Reshaping a nanobody against a mycobacterial DNA-binding protein

How can a binder grip a surface built largely from proline-rich loops and nonpolar strand residues? Such a site offers rings and aliphatic side chains to pack against, but it also exposes backbone groups and some charges, which are costly to bury without a partner. The target here was a DNA-binding protein from Mycobacterium sp., possibly a single domain of it, and the binder was a 118-residue nanobody. Every structure and outcome below came from computer prediction, not from laboratory measurement.

Target sequence: MQKALAPEISTWPEENPQLIGSKCASCSAVVFPRQDRCPHCSAGGMSEVKLPRKGTLVAWTTQGFAPGAPYIGPAGKDFVPFGVGLVQLDDVVRVEARLTESDPEKLKWGMDVELTMIPFATDAEGNEIITFAFQPA

Starting nanobody: EVQLVESGGGLVQPGGSLRLSCAASDYTAIIYATGWYRQAPGKGREFVAAINVFGETKYADSVKGRFTISRDNSKNTVYLQMNSLRAEDTAVYYCAAQNFVSGSIAYWGQGTQVTVSS

Structure prediction before any mutation:
């Protein structure tokens, strides 16, 4: 069975999932993930907004080794490298996310990316845990 | 942004018990793992215990068998049950959280004092 890692941050399992952020009623700032208080102006009038699915890669790195504490997961020879990117979703918001592409020679500034859902882990009951990422478009 | 609030510290006699709590406020959807660190006066911060969203745990050798980390997803809270406390457990205990994206980002609480003395 598939379950969301964090069901409150996206519309998955709806078709063509979208991330869910907050928009400030006072200053119109859009942020991800959702927040009760605007980080730009400190106002408390945040409303839910679905974010665009497409964007461009602003910055990236690759994680070639298991992170330090408090990380718990595959390490050493079991570690699978992954990409991490800062993705500009249209002209709305920047989102930090995993990338399905981890080869630094294939990652470039400004490349088009699109939201996808990926397996993250399998829980103790055998459920596949799904989270968001961005893939080359 | 994620804010972590520790509670449950205090003064306790050797052999006693305390339960620390770390409540995440505002934004917990991106937290993958939560851990406890401690810092005694004049010493560096050291790892104590961690738990991830799947319930997997990790402990420093100095606390194995005495401390138990657990979490309550319904309250976005992680607990550290500390039993058989010793004078050398005296420290400020900090909660720290790792998001699932980069794995290297830690959010820190402000700390709670634990003092073990007779």
């Amino acid at each position: 069975m598939q379950k969301a890692l964090a069901p409150e941050i996206s519309t998955w399992p709806e078709e063509n999932p979208q991330l869910i952020g907050s928009k400030c009623a006072s200053c119109s700032a859009v942020v991800f993930p959702r927040q009760d208080r605007c980080p730009h102006c400190s106002a408390g009038g945040m409303s839910e907004v679905k974010l665009p699915r497409k964007g461009t890669l602003v910055a990236w790195t690759t994680q070639g080794f298991a992170p330090g504490a408090p990380y718990i997961g595959p390490a050493g020879k079991d570690f699978v490298p992954f990409g991490v990117g800062l993705v500009q979703l249209d002209d709305v918001v920047r989102v930090e996310a995993r990338l399905t592409e981890s080869d630094p020679e294939k990652l470039k500034w400004g490349m088009d990316v699109e939201l996808t859902m990926i397996p993250f882990a399998t829980d103790a009951e055998g459920n596949e845990i799904i989270t968001f990422a961005f893939q080359p478009a | 942004e994620v804010q972590l609030v520790e509670s449950g510290g205090g003064l306790v006699q050797p052999g006693g018990s305390l339960r620390l709590s770390c409540a995440a406020s505002d934004y917990t959807a991106i937290i993958y793992a939560t851990g406890w660190y401690r810092q005694a006066p004049g010493k560096g911060r050291e790892f104590v215990a961690a738990i991830n969203v799947f319930g997997e745990t990790k402990y420093a050798d100095s606390v194995k068998g005495r401390f138990t980390i657990s979490r309550d997803n319904s309250k976005n809270t992680v607990y550290l049950q500390m039993n058989s406390l010793r004078a050398e457990d005296t420290a400020v205990y900090y909660c720290a959280a790792q998001n699932f994206v980069s794995g290297s980002i830690a959010y820190w609480g402000q700390g709670t004092q634990v003092t073990v003395s007779s």

Residues are numbered sequentially along each chain, not by an antibody scheme. Replacements always refer to the nanobody. Each variant was built on the current lead and compared with it, beginning with the starting design.

1. S102T left computed binding about the same. In CDR3, the serine only grazed target Q63, F82, V84 and E96, whereas threonine, with its extra methyl group, packed against V84. That added contact brought no clear benefit, and the starting design remained the lead.

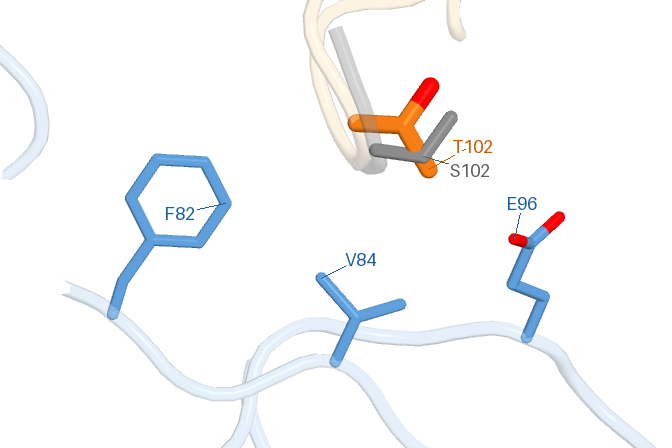
S102T near target F82, V84 and E96, with the old side chain in gray, the new one in orange and target residues in blue. Only one of the repeated predictions is pictured each time, with dashes for its possible hydrogen bonds; the discussion ignores those that don't recur across predictions.

2. F54D was expected to hurt, and was dropped. The CDR2 phenylalanine had rested on target F120, A121 and I129, a nonpolar patch well suited to an aromatic ring. The aspartate variant could not be placed reliably on the target. A short, charged side chain probably gave up that packing while being costly to strip of water.

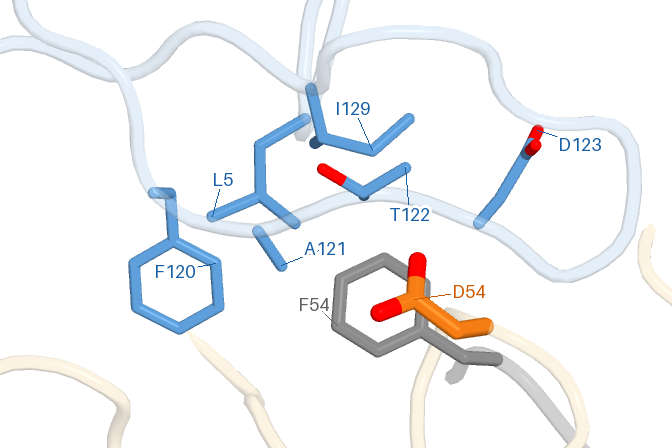
F54D with target F120, A121, D123 and I129.

3. Y32K ranked worse and was not kept. This CDR1 tyrosine had done two jobs, packing against target I72 and F120 and hydrogen bonding to the I72 backbone. With lysine, the binding geometry was uncertain. A flexible chain ending in a charge seems a poor substitute for a rigid ring in these mostly nonpolar surroundings.

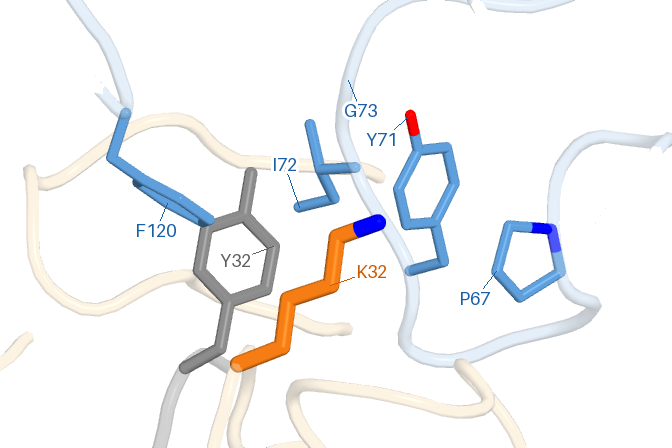
Y32K, laid onto the earlier design's pose, with target Y71, I72 and F120.

4. With A33G+F100H, computed binding went down, so the lead stood. A33 in CDR1 had touched target P70. F100 in CDR3 had nestled among target L5, F120, T131 and F132, with its backbone hydrogen bonded to target R98. No dependable arrangement emerged for the variant. Glycine removes a methyl group and histidine is smaller and more polar than phenylalanine, so either could have weakened the packing.

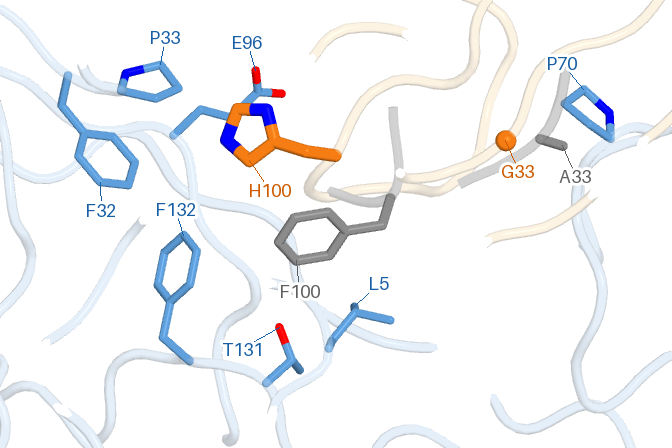
A33G+F100H with target L5, P70, T131 and F132.

5. Y32I+A33G was expected to be a weaker binder and was set aside. These neighbors had held the target loop at P70 and I72, and their new contacts could not be modelled with confidence. Isoleucine is hydrophobic, but has neither tyrosine's flat ring nor its hydroxyl. Since A33G was present too, the loss could not be assigned to position 32 alone.

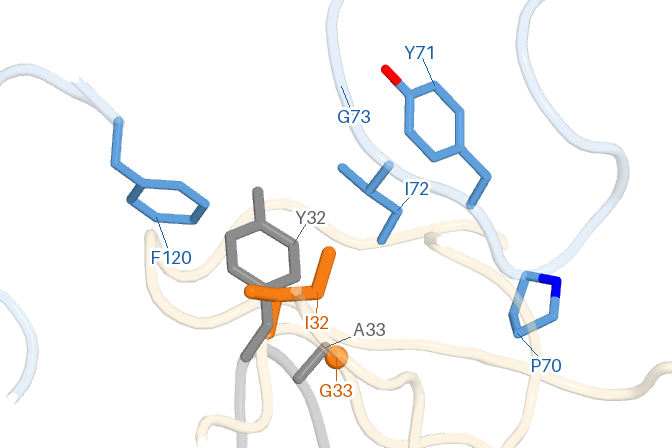
Y32I+A33G with target P70, Y71, I72 and F120.

6. Y32A+Q98N also ranked worse and was discarded. Alanine removed the ring that had met target I72 and F120, while asparagine shortened the CDR3 side chain that had lain against target P70 and Y71. The variant had no trustworthy pose. Both replacements plausibly withdrew surface from the same target loop, though their shares were not separated.

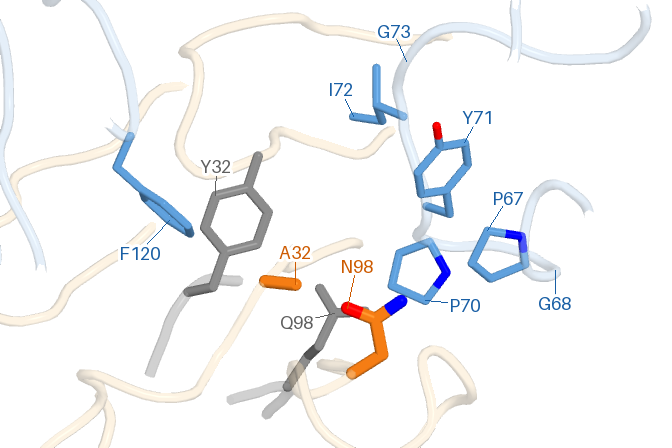
Y32A+Q98N with target P70, Y71, I72 and F120.

7. A29K+Q98L was expected to hurt, leaving the starting design in place. A29 in CDR1 had contacted target E8, and Q98 had contacted target P70 and Y71. On paper, lysine could pair with the glutamate and leucine could suit the rings. The complex was too uncertain to show either interaction, and the old contacts did not explain the loss.

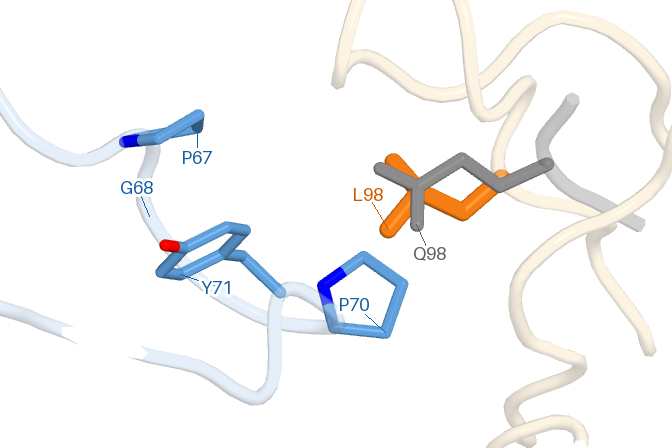
Q98L with target P67, G68, P70 and Y71.

8. Q98V+G103L sent computed binding up sharply and became the current lead. G103 in CDR3 had hardly reached target P67 and G68, whereas leucine packed against P67, Y71 and F82. Valine at 98 kept the contact with target P70 but not Y71, and nanobody A33 eased away from P70. Filling a ring-lined space with leucine is an attractive explanation, although neither replacement was tested alone.

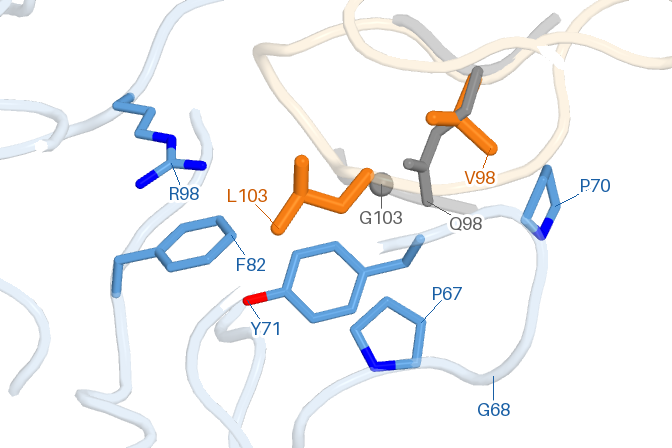
Q98V+G103L with target P67, P70, Y71 and F82.

9. A33S was expected to help and was carried forward. Alanine now only brushed target P70, while serine formed a hydrogen bond to its backbone. A small hydroxyl probably suited this spot because it could satisfy a backbone carbonyl with little added bulk. The surroundings adjusted too: nanobody I31, V53 and Y37 gained packing on target A6, L5 and A69, respectively. Nanobody D26 moved away from the like-charged target D36, and contacts with target P33 and Q35 were lost.

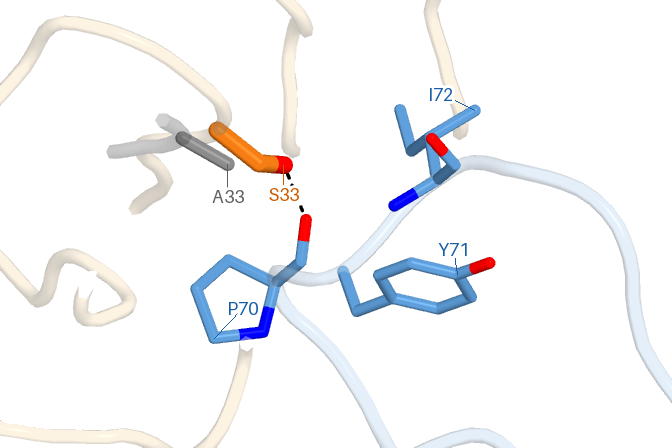
A33S with target P70, Y71 and I72.

10. A50G+F100R ranked worse than the new lead and was rejected. A50 in CDR2 had packed against target P70 and I72, which glycine scarcely reached. F100, by now resting on target I9 and F132, gave way to an arginine that packed on L5 and made a backbone hydrogen bond to target R98. Both positions thus surrendered nonpolar contacts, and new packing by nanobody Y32 and F47 apparently did not compensate.

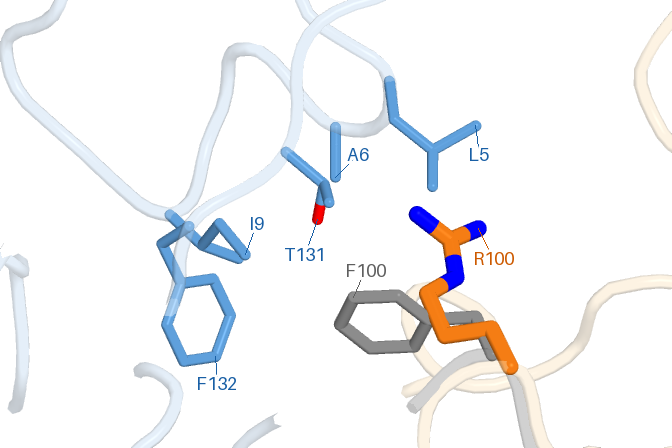
F100R with target L5, I9, T131 and F132.

11. F100R alone was likewise expected to be a weaker binder, and the lead was unchanged. Arginine again traded target I9 and F132 for L5 and the backbone bond to R98, while nanobody I31 and V53 again lost their contacts with target A6 and L5. This replacement was therefore enough to lower the ranking without A50G. The hydrophobic patch probably favored a neutral ring over a charged guanidinium group.

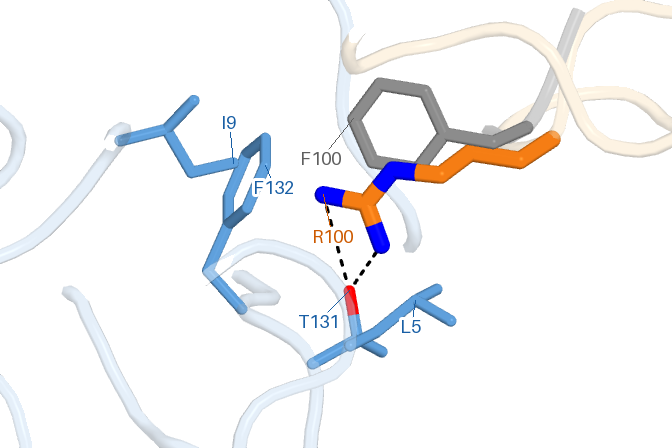
F100R with target L5, I9, T131 and F132.

12. With V101I+S102T, computed binding went down steeply, and the pair was not retained. The pose shifted. V101 in CDR3 had packed on target V84, E96 and A97, but isoleucine lay against L5, R98 and T131, keeping the backbone bond to R98. T102 took over valine's former partners and hydrogen bonded to E96, while serine's backbone bond to target Q63 disappeared. Nanobody Y32 also lost its hold on target Y71 and the I72 backbone. Although S102T had been neutral in the starting design, enlarging both neighbors here may have pushed CDR3 out of register.

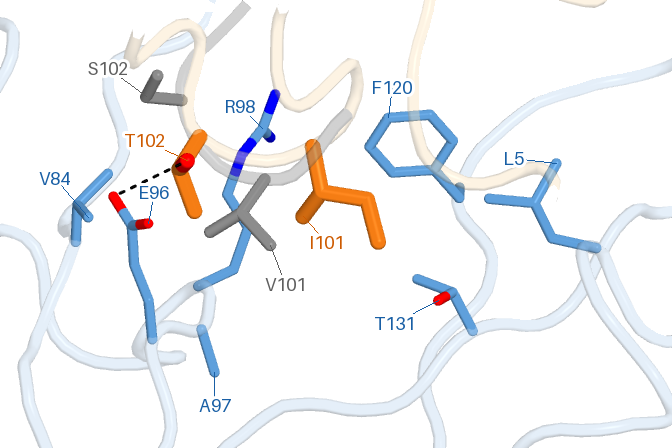
V101I+S102T with target L5, V84, E96, A97, R98 and T131.

13. Y32E+S104L was expected to hurt and went no further. Glutamate still touched target F120, but lost tyrosine's packing on Y71 and its hydrogen bond to the I72 backbone. In CDR3, S104 had hydrogen bonded to target Q63, whereas leucine made only glancing contact with Q63 and P67. Each replacement removed a polar interaction, so either might have contributed.

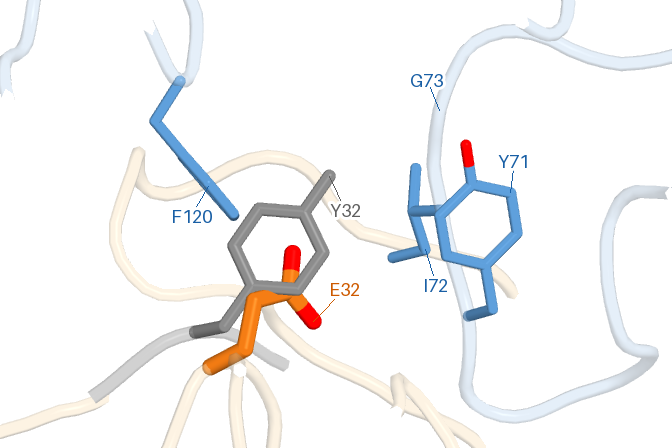
Y32E with target Y71, I72, G73 and F120.

14. Y32M+A50W ranked far worse, and the lead held. Y32 had engaged target Y71, I72 and F120, with A50 close against P70 and I72. No credible placement was found for the variant. Methionine cannot reproduce tyrosine's hydroxyl bond, and tryptophan may have been too large for a space that alanine already spanned.

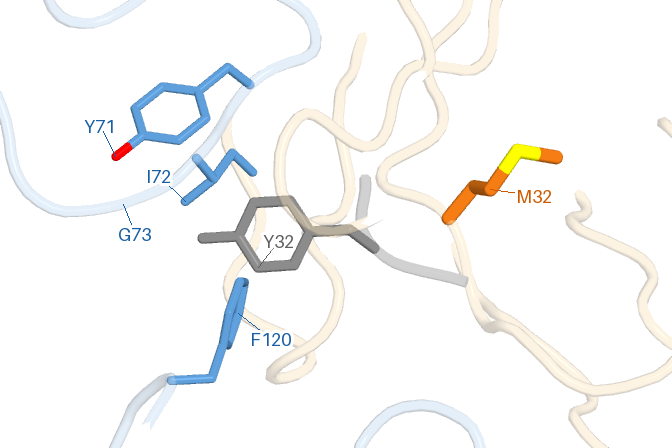
Y32M, laid onto the earlier design's pose, with target Y71, I72 and F120.

15. Y27R+I51L was expected to be a much weaker binder and was abandoned. Y27 in CDR1 had packed on target E8 and hydrogen bonded to the I9 backbone, while I51 in CDR2 was only marginally near target I72. The variant's pose was unresolved. Losing the tyrosine contacts could have mattered, but so could altered support for CDR2, and the contacts could not distinguish these explanations.

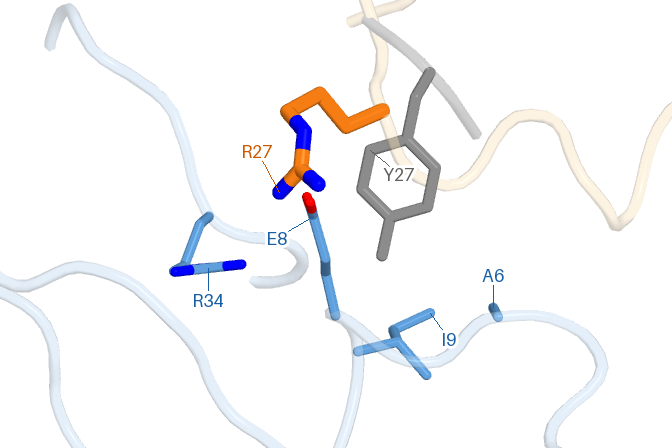
Y27R, laid onto the earlier design's pose, with target A6, E8, I9 and R34.

16. V101I+I105L ranked better and became the current lead. Isoleucine at 101 kept target E96, A97 and the backbone bond to R98, exchanging V84 for F132. Leucine at 105, also in CDR3, packed on target P70 as isoleucine had. Nanobody F100 gained contact with target L5 and a backbone bond to R98, although F54 lost target F120 and S104 lost its bond to Q63. CDR3 may have seated more snugly, but neither replacement could take sole credit. The contrast with variant 12 suggested that the effect of V101I depended on its neighbors.

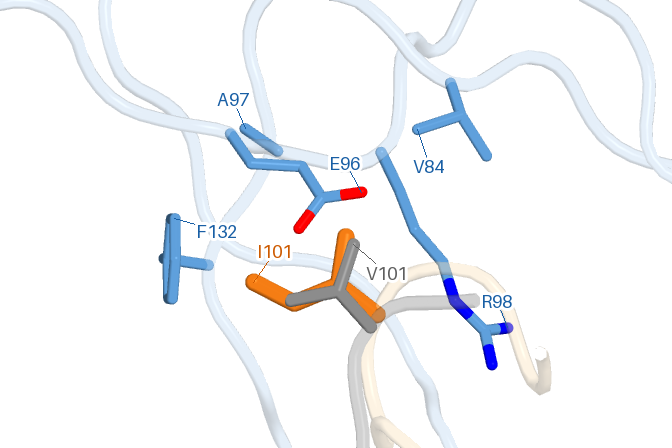
V101I with target V84, E96, A97, R98 and F132.

Variant 16 was the best design overall, carrying A33S+Q98V+V101I+G103L+I105L. It ranked far better than the start, and its predicted interface was moderately confident.

Final nanobody: EVQLVESGGGLVQPGGSLRLSCAASDYTAIIYSTGWYRQAPGKGREFVAAINVFGETKYADSVKGRFTISRDNSKNTVYLQMNSLRAEDTAVYYCAAVNFISLSLAYWGQGTQVTVSS

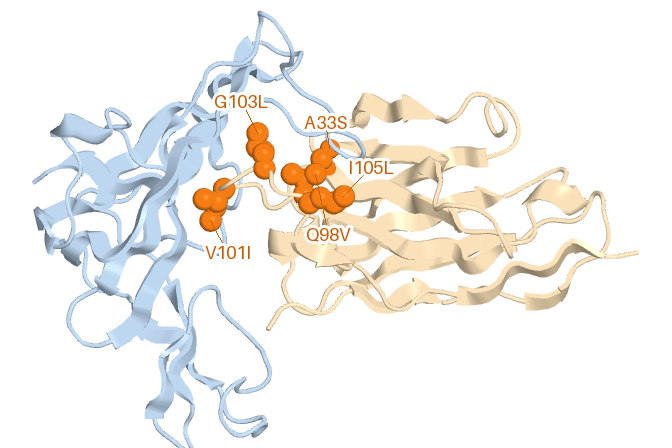
The final complex, with the target in pale blue, the nanobody in pale orange and side chains that differ from the start as orange spheres.

The predictions favored a binder that combined nonpolar packing with hydrogen bonds to the target's backbone. Around the target loop from P67 to I72, that meant tyrosine at nanobody position 32, a small hydroxyl at 33, a compact residue at 50, and aliphatic side chains at 98, 103 and 105. The largest predicted gain came with valine at 98 and leucine at 103 together. Toward the strands, the favored design had phenylalanine at 54 against target A121 and I129, phenylalanine at 100 against target L5 and F132, and a branched hydrophobic residue at 101 beside serine at 102. Tyrosine at 27 covered target E8 and I9.

The predictions most clearly disfavored the charged replacements of aromatic residues at 32, 54 and 100. With less certainty, because the evidence came from paired replacements, they also argued against losing Y27, placing glycine at 33 or a bulky ring at 50, and enlarging 101 and 102 together.